Mutations in a minibinder against a Psychromonas cofactor biosynthesis protein

Target sequence: MSYVIALTGGKLAPRFSKAEIFEFYNTQKRKIAVYKNPALDVSGCAGKRLLVNLLIERQCKTVIVRKIGENTLAKLLQASIQVQQGNTRHNIDQLLDDAILETNLLTDASQGVPKKCNGHTEHKGCKGHAG

Starting binder sequence: QLFLQIFFSPKEIKELLKNPEKYLEKYVKEVVEMFREHFGIEVSEEIVRKGFKHFIKALKSGKISGTYREEGYRVEYRFDKENNVAYFTLYILQ

The two are predicted to dock like this:
Amino acid sequence: MSYVIALTGGKLAPRFSKAEIFEFYNTQKRKIAVYKNPALDVSGCAGKRLLVNLLIERQCKTVIVRKIGENTLAKLLQASIQVQQGNTRHNIDQLLDDAILETNLLTDASQGVPKKCNGHTEHKGCKGHAG
Amino acid sequence: QLFLQIFFSPKEIKELLKNPEKYLEKYVKEVVEMFREHFGIEVSEEIVRKGFKHFIKALKSGKISGTYREEGYRVEYRFDKENNVAYFTLYILQ
Repeated sequence: MSYVIALTGGKLAPRFSKAEIFEFYNTQKRKIAVYKNPALDVSGCAGKRLLVNLLIERQCKTVIVRKIGENTLAKLLQASIQVQQGNTRHNIDQLLDDAILETNLLTDASQGVPKKCNGHTEHKGCKGHAG
Repeated sequence: QLFLQIFFSPKEIKELLKNPEKYLEKYVKEVVEMFREHFGIEVSEEIVRKGFKHFIKALKSGKISGTYREEGYRVEYRFDKENNVAYFTLYILQ
């Protein structure tokens, strides 16, 4: 069971899917694994799906993010992964403490960032074609 | 046990297949440096290189997965044909 932090430049990444790496910590706040982000060079929905699947495979309890898209948040919650919203001004130790204490869990997909240009419907399907 | 997994994009797979001698050493050094940086552990460059050679051979032959084991180390690699991406994972048994 692990706490995962989405990082860019050693700090909490502004967007979950754009993080450079993901670091896994145990309940004693020790780093036990590191992943390079599979979504950076894989287009759109496929990259995000790969990342969600990796978190599932590695039995992630809680992932710590700053901003996360509505659809990706929905997939994580559906997979019973807790999503803690962290503060980019906090260091890793503080981010882990906040997540362990569950101080700012995102519990509904609508708390994620909608992907919209000016439309009404935010069906960010993995088939993101015109239509 | 401790592990590190790196992911290979379609572009990075093409680089490895086109010029393995050039890119093999790049990724071997990256794994060694990441283990040192993140865990403070000096992993065997030779074992990592052997793991990558198995990985490249499997990619060339179209195999979708494999393992390489050495005393105290385990390498796992997997190719996702649907998304044209690959994973390389180094485990250290402590």

The target was a dinitrogenase iron-molybdenum cofactor biosynthesis domain-containing protein from an unclassified Psychromonas, possibly one domain of it. The site centred on target strand I32 to K36, which paired with the first strand of the 94-residue binder. Beside it lay the target's loop residues P38 and V42 and a helical surface bearing R49, L50, E57 and R58. All structures and effects on binding were computed, and none was measured. Each variant was made from the best design so far and compared with it, and mutations were carried forward only where stated.

The first variant combined Q5V, V85F and T89E. Binder Q5 had paired with the target backbone at V34 and K36 and rested on Y35, while V85 touched target L50 and T89 grazed R58. Predicted affinity was similar to that of the starting design. V5 and F85 preserved those contacts, and E89 formed a salt bridge with R58 without evident net benefit.

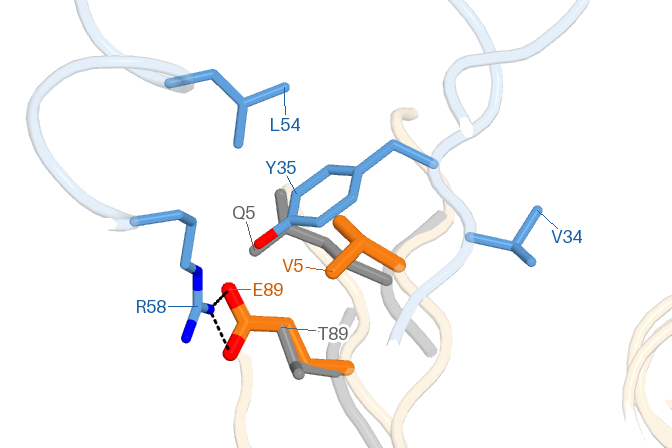
Q5V and T89E near target V34, Y35 and R58, with old side chains gray, new ones orange and target residues blue. Only one of the repeated predictions is pictured each time, with dashes for its possible hydrogen bonds; the text counts only contacts that most of the models share.

F7Y added a hydroxyl to a binder ring lying against target P38, V42 and L50. This form was predicted to grip the target less tightly. It could not be placed reliably, but a polar tip may have suited this nonpolar patch poorly.

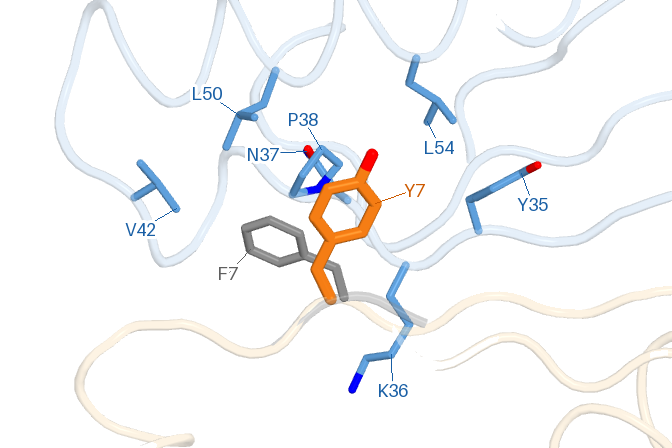
F7Y near target P38, V42 and L50.

F3A removed a binder ring that touched target A33, Y35 and R58, at a position whose backbone bonded to I32. The variant was modelled to associate far more readily and became the best design so far. A3 gave up the ring's contacts but formed backbone hydrogen bonds with both I32 and V34. The smaller side chain probably let the strands pair more closely.

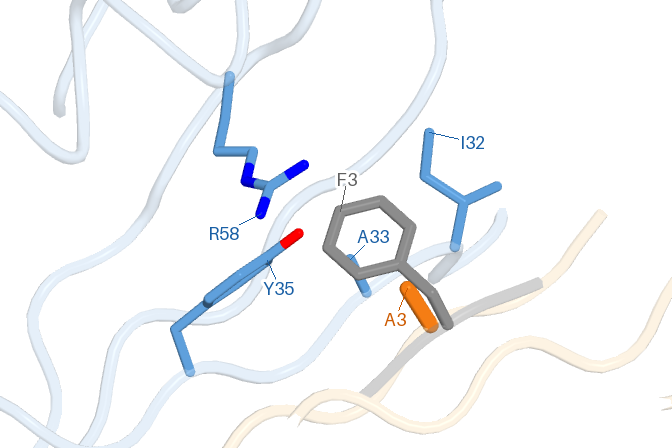
F3A near target I32, A33, Y35 and R58.

L4E, Q5E and H38L came next. Binder L4 had grazed target V34, Q5 lay in the paired strand, and H38 touched V34 and hydrogen-bonded to target E23 and K31. With these in place, predicted binding was far worse. No reliable pose emerged. Adjacent charges in the strand and loss of the histidine's polar groups were both possible causes.

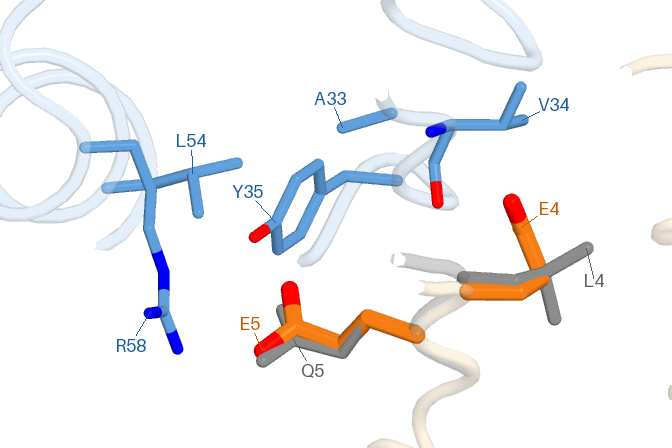
Q5E and L4E near target V34, Y35 and R58, superposed on the earlier pose.

E30D and F39L altered the binder's second helix, where E30 formed a salt bridge with target K36 and F39 covered K31 through V34. Predicted affinity was far lower. D30 lost the bridge, and L39 reached only K31 and V34. Both side chains may have been too small to span the gap, though their effects were not separated.

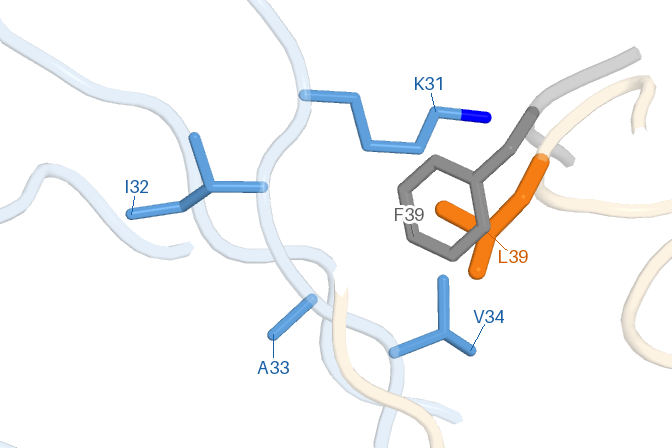
F39L near target K31, I32, A33 and V34.

Q1M, L4F and F7M replaced binder residues that grazed target I32, grazed V34 and lay on the P38 patch, respectively. This form was expected to hold the target less tightly. M1 changed little, and M7 no longer reached L50. F4 settled against V34 and K36 while binder M34 lost contact with K36, suggesting that the new ring crowded its neighbour.

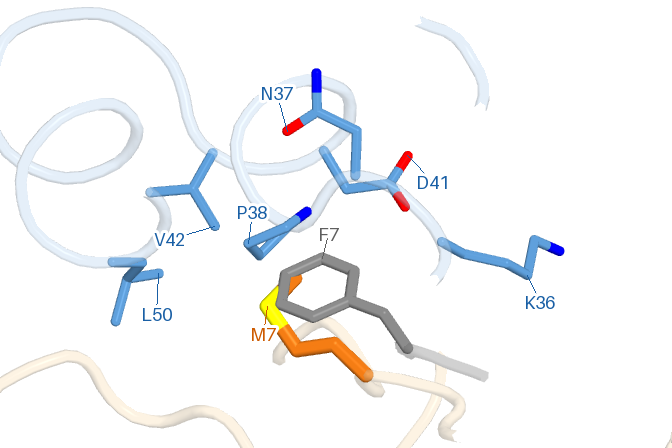
F7M near target P38, V42 and L50.

L4I, Q5W and H38Q revisited the binder positions beside target V34, Y35 and E23. The variant was computed to associate far less readily. I4 still only grazed V34. W5 touched Y35 and L54 but lost its backbone hydrogen bonds, and Q38 bonded to K31 but no longer to E23. The bulky tryptophan may have disrupted strand pairing.

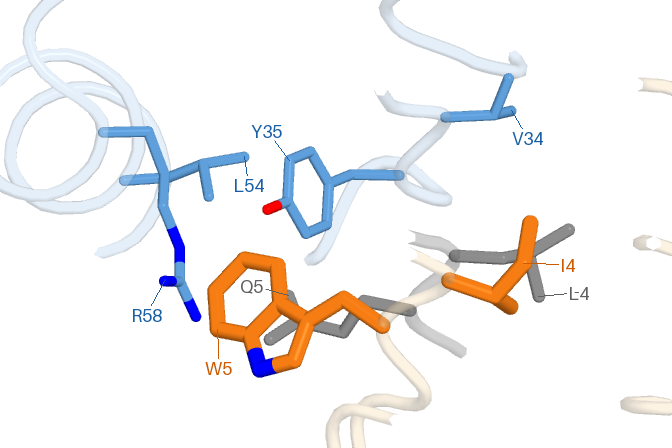
Q5W and L4I near target V34, Y35 and L54.

F7P and Y87F changed the binder ring on target P38, V42 and L50 and a tyrosine that just reached P38 and L50. With both in place, predicted binding was far better, and they were carried forward. P7 rested on target K36 and P38, F87 met P38, and binder E82 gained a salt bridge with target R49. A compact proline at the strand's end may have let neighbouring parts of the binder settle closer, although neither mutation was tested alone.

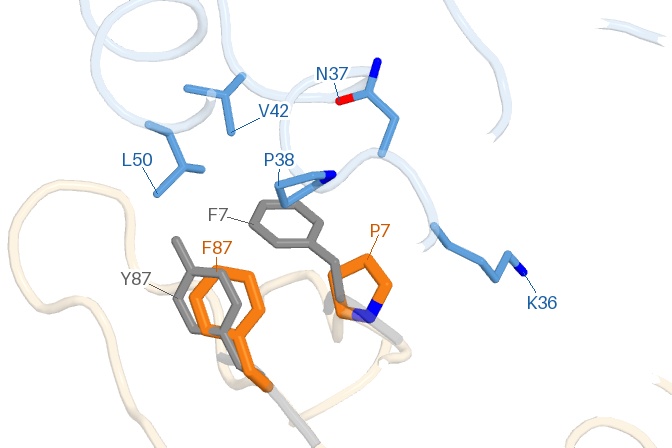
F7P and Y87F near target K36, P38 and L50.

E76D shortened a binder side chain with only marginal contact to target R58. Predicted affinity was similar to that of the best design so far. D76 made no stable contact, suggesting that the glutamate had contributed little.

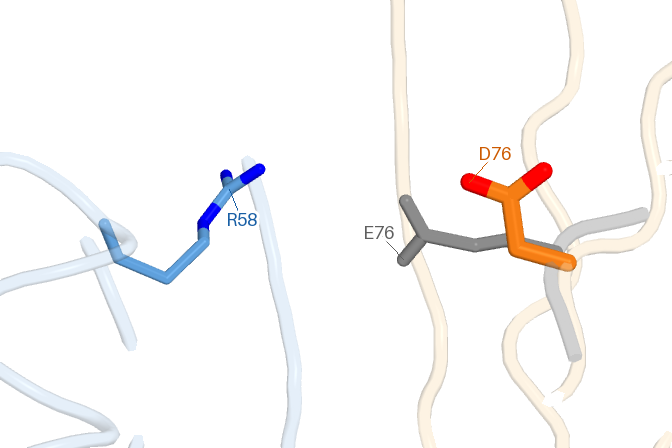
E76D near target R58.

T67I changed a residue in the binder's second strand that had no persistent target contact. This form was predicted to grip just as tightly. I67 also lay outside the interface, and a new contact between binder D80 and target L50 made no apparent difference.

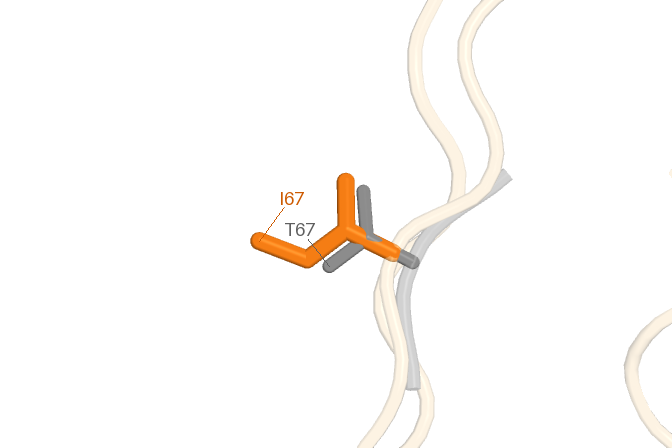
T67I, with no target residue close enough to be drawn.

E82D shortened the binder loop residue that formed a salt bridge with target R49. The variant was modelled to associate about as readily. D82 lost the bridge, which therefore seemed dispensable, perhaps because water competes well for charges at an interface's edge.

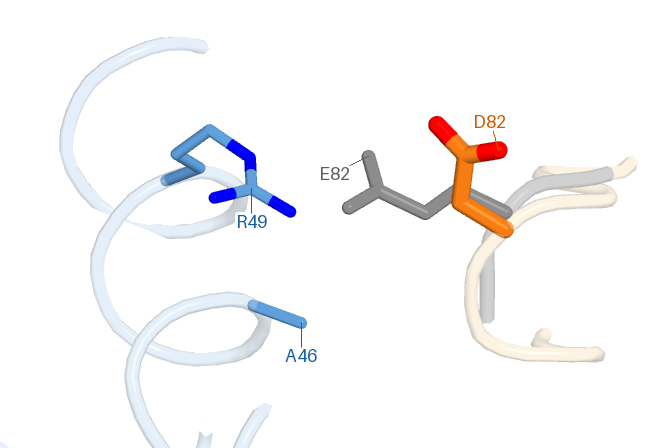
E82D near target A46 and R49.

L2P and Q5H changed binder residues resting on target I32 and Y35. With them in place, the binder was expected to bind worse. H5 kept the glutamine's contacts, whereas P2 only grazed I32. Lost nonpolar contact and proline's poor fit within a strand were plausible explanations.

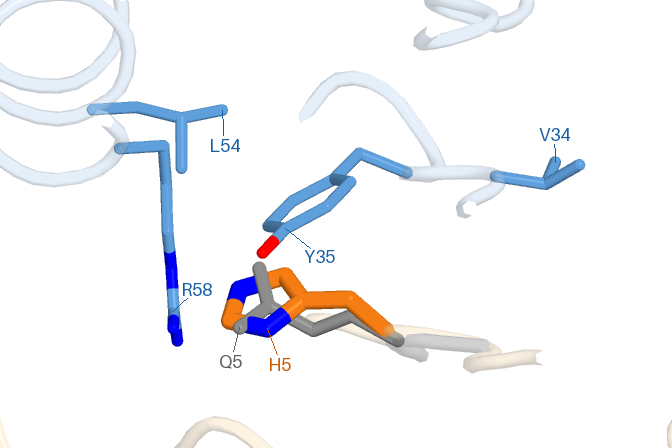
Q5H near target V34 and Y35.

L4A and F87Y trimmed the binder leucine on target V34 and restored the tyrosine beside target P38. Predicted affinity was about the same. A4 made little contact with V34, and Y87 still met P38. This tolerance suggested that the earlier gain from F7P and Y87F owed more to the proline.

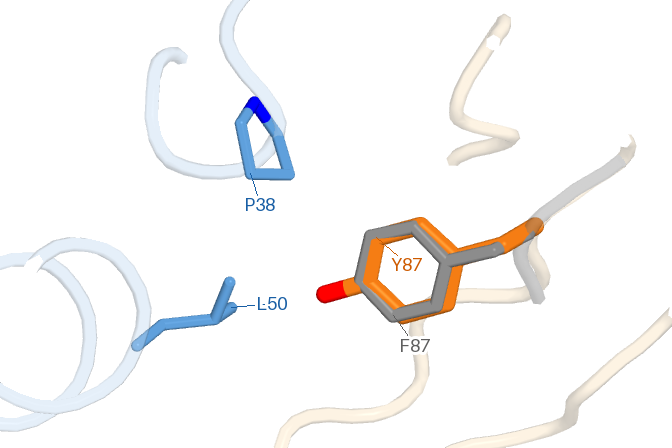
F87Y near target P38 and L50.

L2I and I6G replaced binder residues lying against target I32 and K36. This form was predicted to grip far less tightly. Both contacts faded, and binder E82 lost its bridge to target R49. Glycine removes a side chain and makes the backbone more flexible, so it may have loosened the paired strand, but L2I could also have contributed.

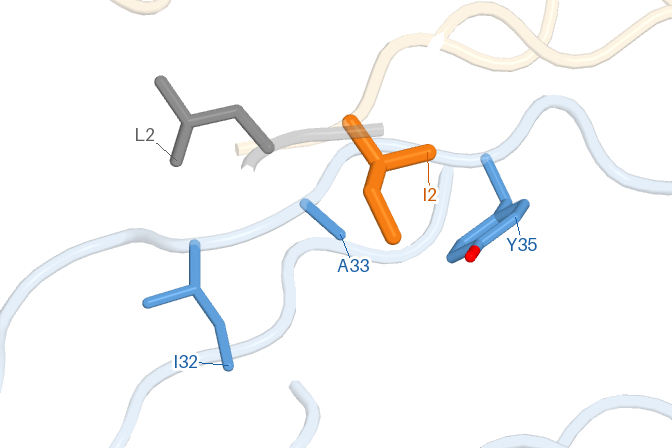
L2I near target I32, A33 and Y35, with the earlier binder superposed on the new pose.

V85T introduced a hydroxyl at a binder position that by then only brushed target P38 and V42. The variant was computed to associate as readily as the best design so far. T85 still brushed V42, and its similar shape probably sufficed for so light a contact.

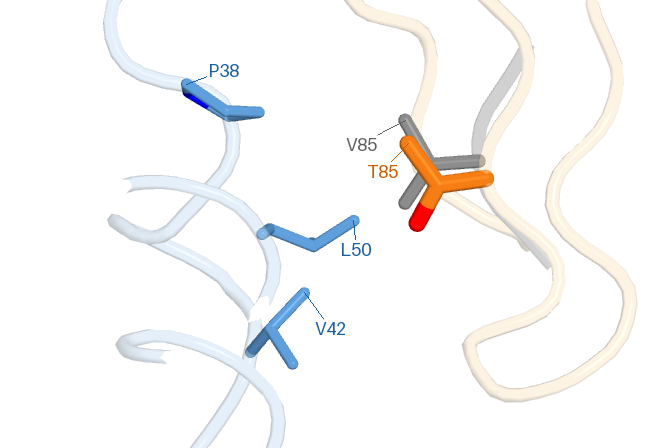
V85T near target P38, V42 and L50.

Q1D, L2R and A3P changed the start of the binder, where Q1 grazed target I32, L2 rested on it and A3 bonded to the backbone of I32 and V34. With these in place, predicted binding was far worse. D1 and R2 hardly reached I32, and P3 touched A33 but lost the bond to I32. Proline has no amide hydrogen to donate, which probably weakened the pairing.

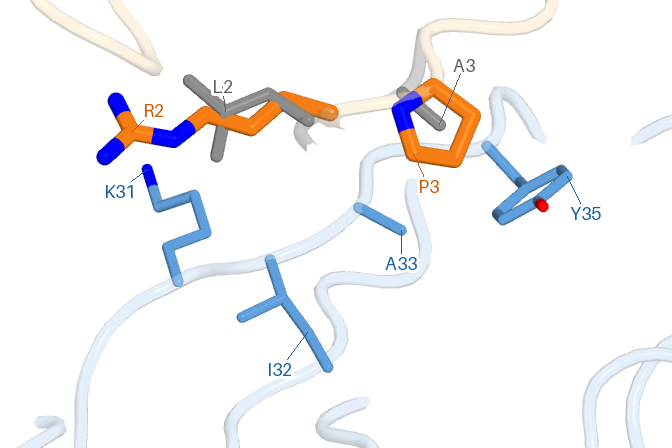
A3P and L2R near target I32, A33 and Y35.

N83M replaced a binder loop residue touching target V42. Predicted affinity was similar. M83 reached V42, A46, G47 and L50, and the contacts did not explain why this wider coverage brought no gain.

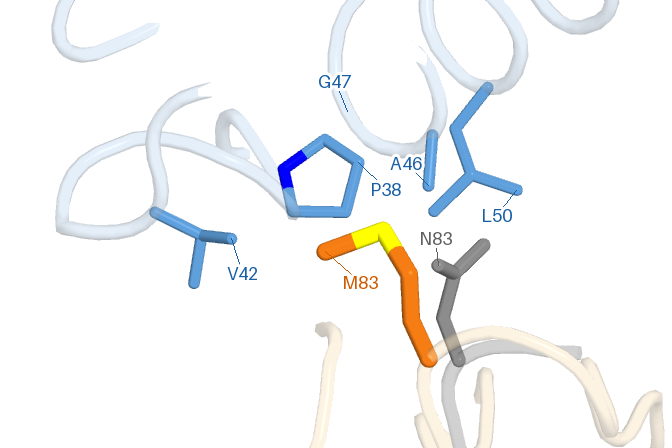
N83M near target V42, A46, G47 and L50.

Q1E, R78K and N83A changed binder residues that grazed target I32, formed a salt bridge with E57 and touched V42, respectively. This form was predicted to grip more tightly and was kept. E1 and K78 retained those contacts, while A83 met both V42 and L50, and binder D80 also reached L50. A small nonpolar residue may have seated the loop better, but no mutation could be credited individually.

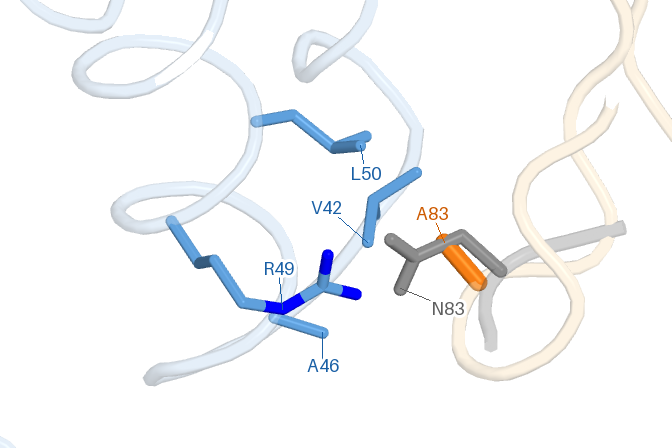
N83A near target V42, A46, R49 and L50.

The best design overall carried Q1E, F3A, F7P, R78K, N83A and Y87F, and was predicted to bind far better than the starting design, with a confidently modelled interface.

Final binder sequence: ELALQIPFSPKEIKELLKNPEKYLEKYVKEVVEMFREHFGIEVSEEIVRKGFKHFIKALKSGKISGTYREEGYRVEYKFDKEANVAFFTLYILQ

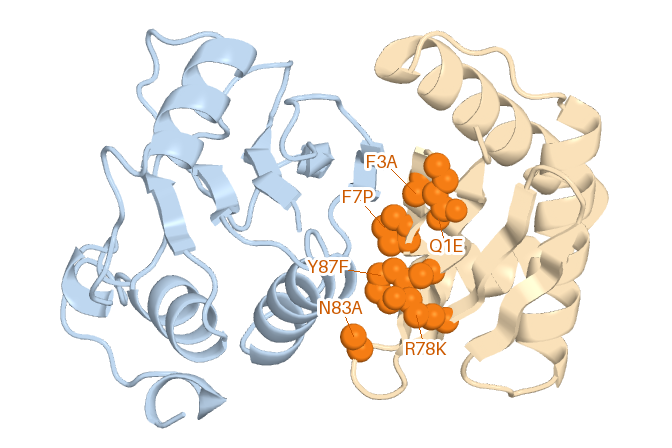
The final complex, with the target pale blue, the binder pale orange and side chains that differ from the start as orange spheres.

The predictions favored, above all, intact backbone pairing with target I32 to K36. On the binder, this went with a small alanine at position 3, nonpolar L2 and I6 against target I32 and K36, and proline at position 7 beside target P38. Glutamine at position 5 served, and valine was tolerated in combination. From the binder's helix, the better designs kept the ring of F39 over the target strand, polar H38 near target K31 and the long acidic E30 at target K36. Near target P38, V42 and L50, they had an aromatic residue at binder position 87 and alanine at 83, with a positive residue at 78 facing target E57.

The predictions disfavored tyrosine at binder position 7. They also disfavored combinations containing proline at 2 or 3, glycine at 6, glutamates at 4 and 5, bulky rings at 4 or 5, a replacement for H38, or shorter side chains at 30 and 39. Gaining a salt bridge to target R58 or losing one to R49 brought little change in predicted binding.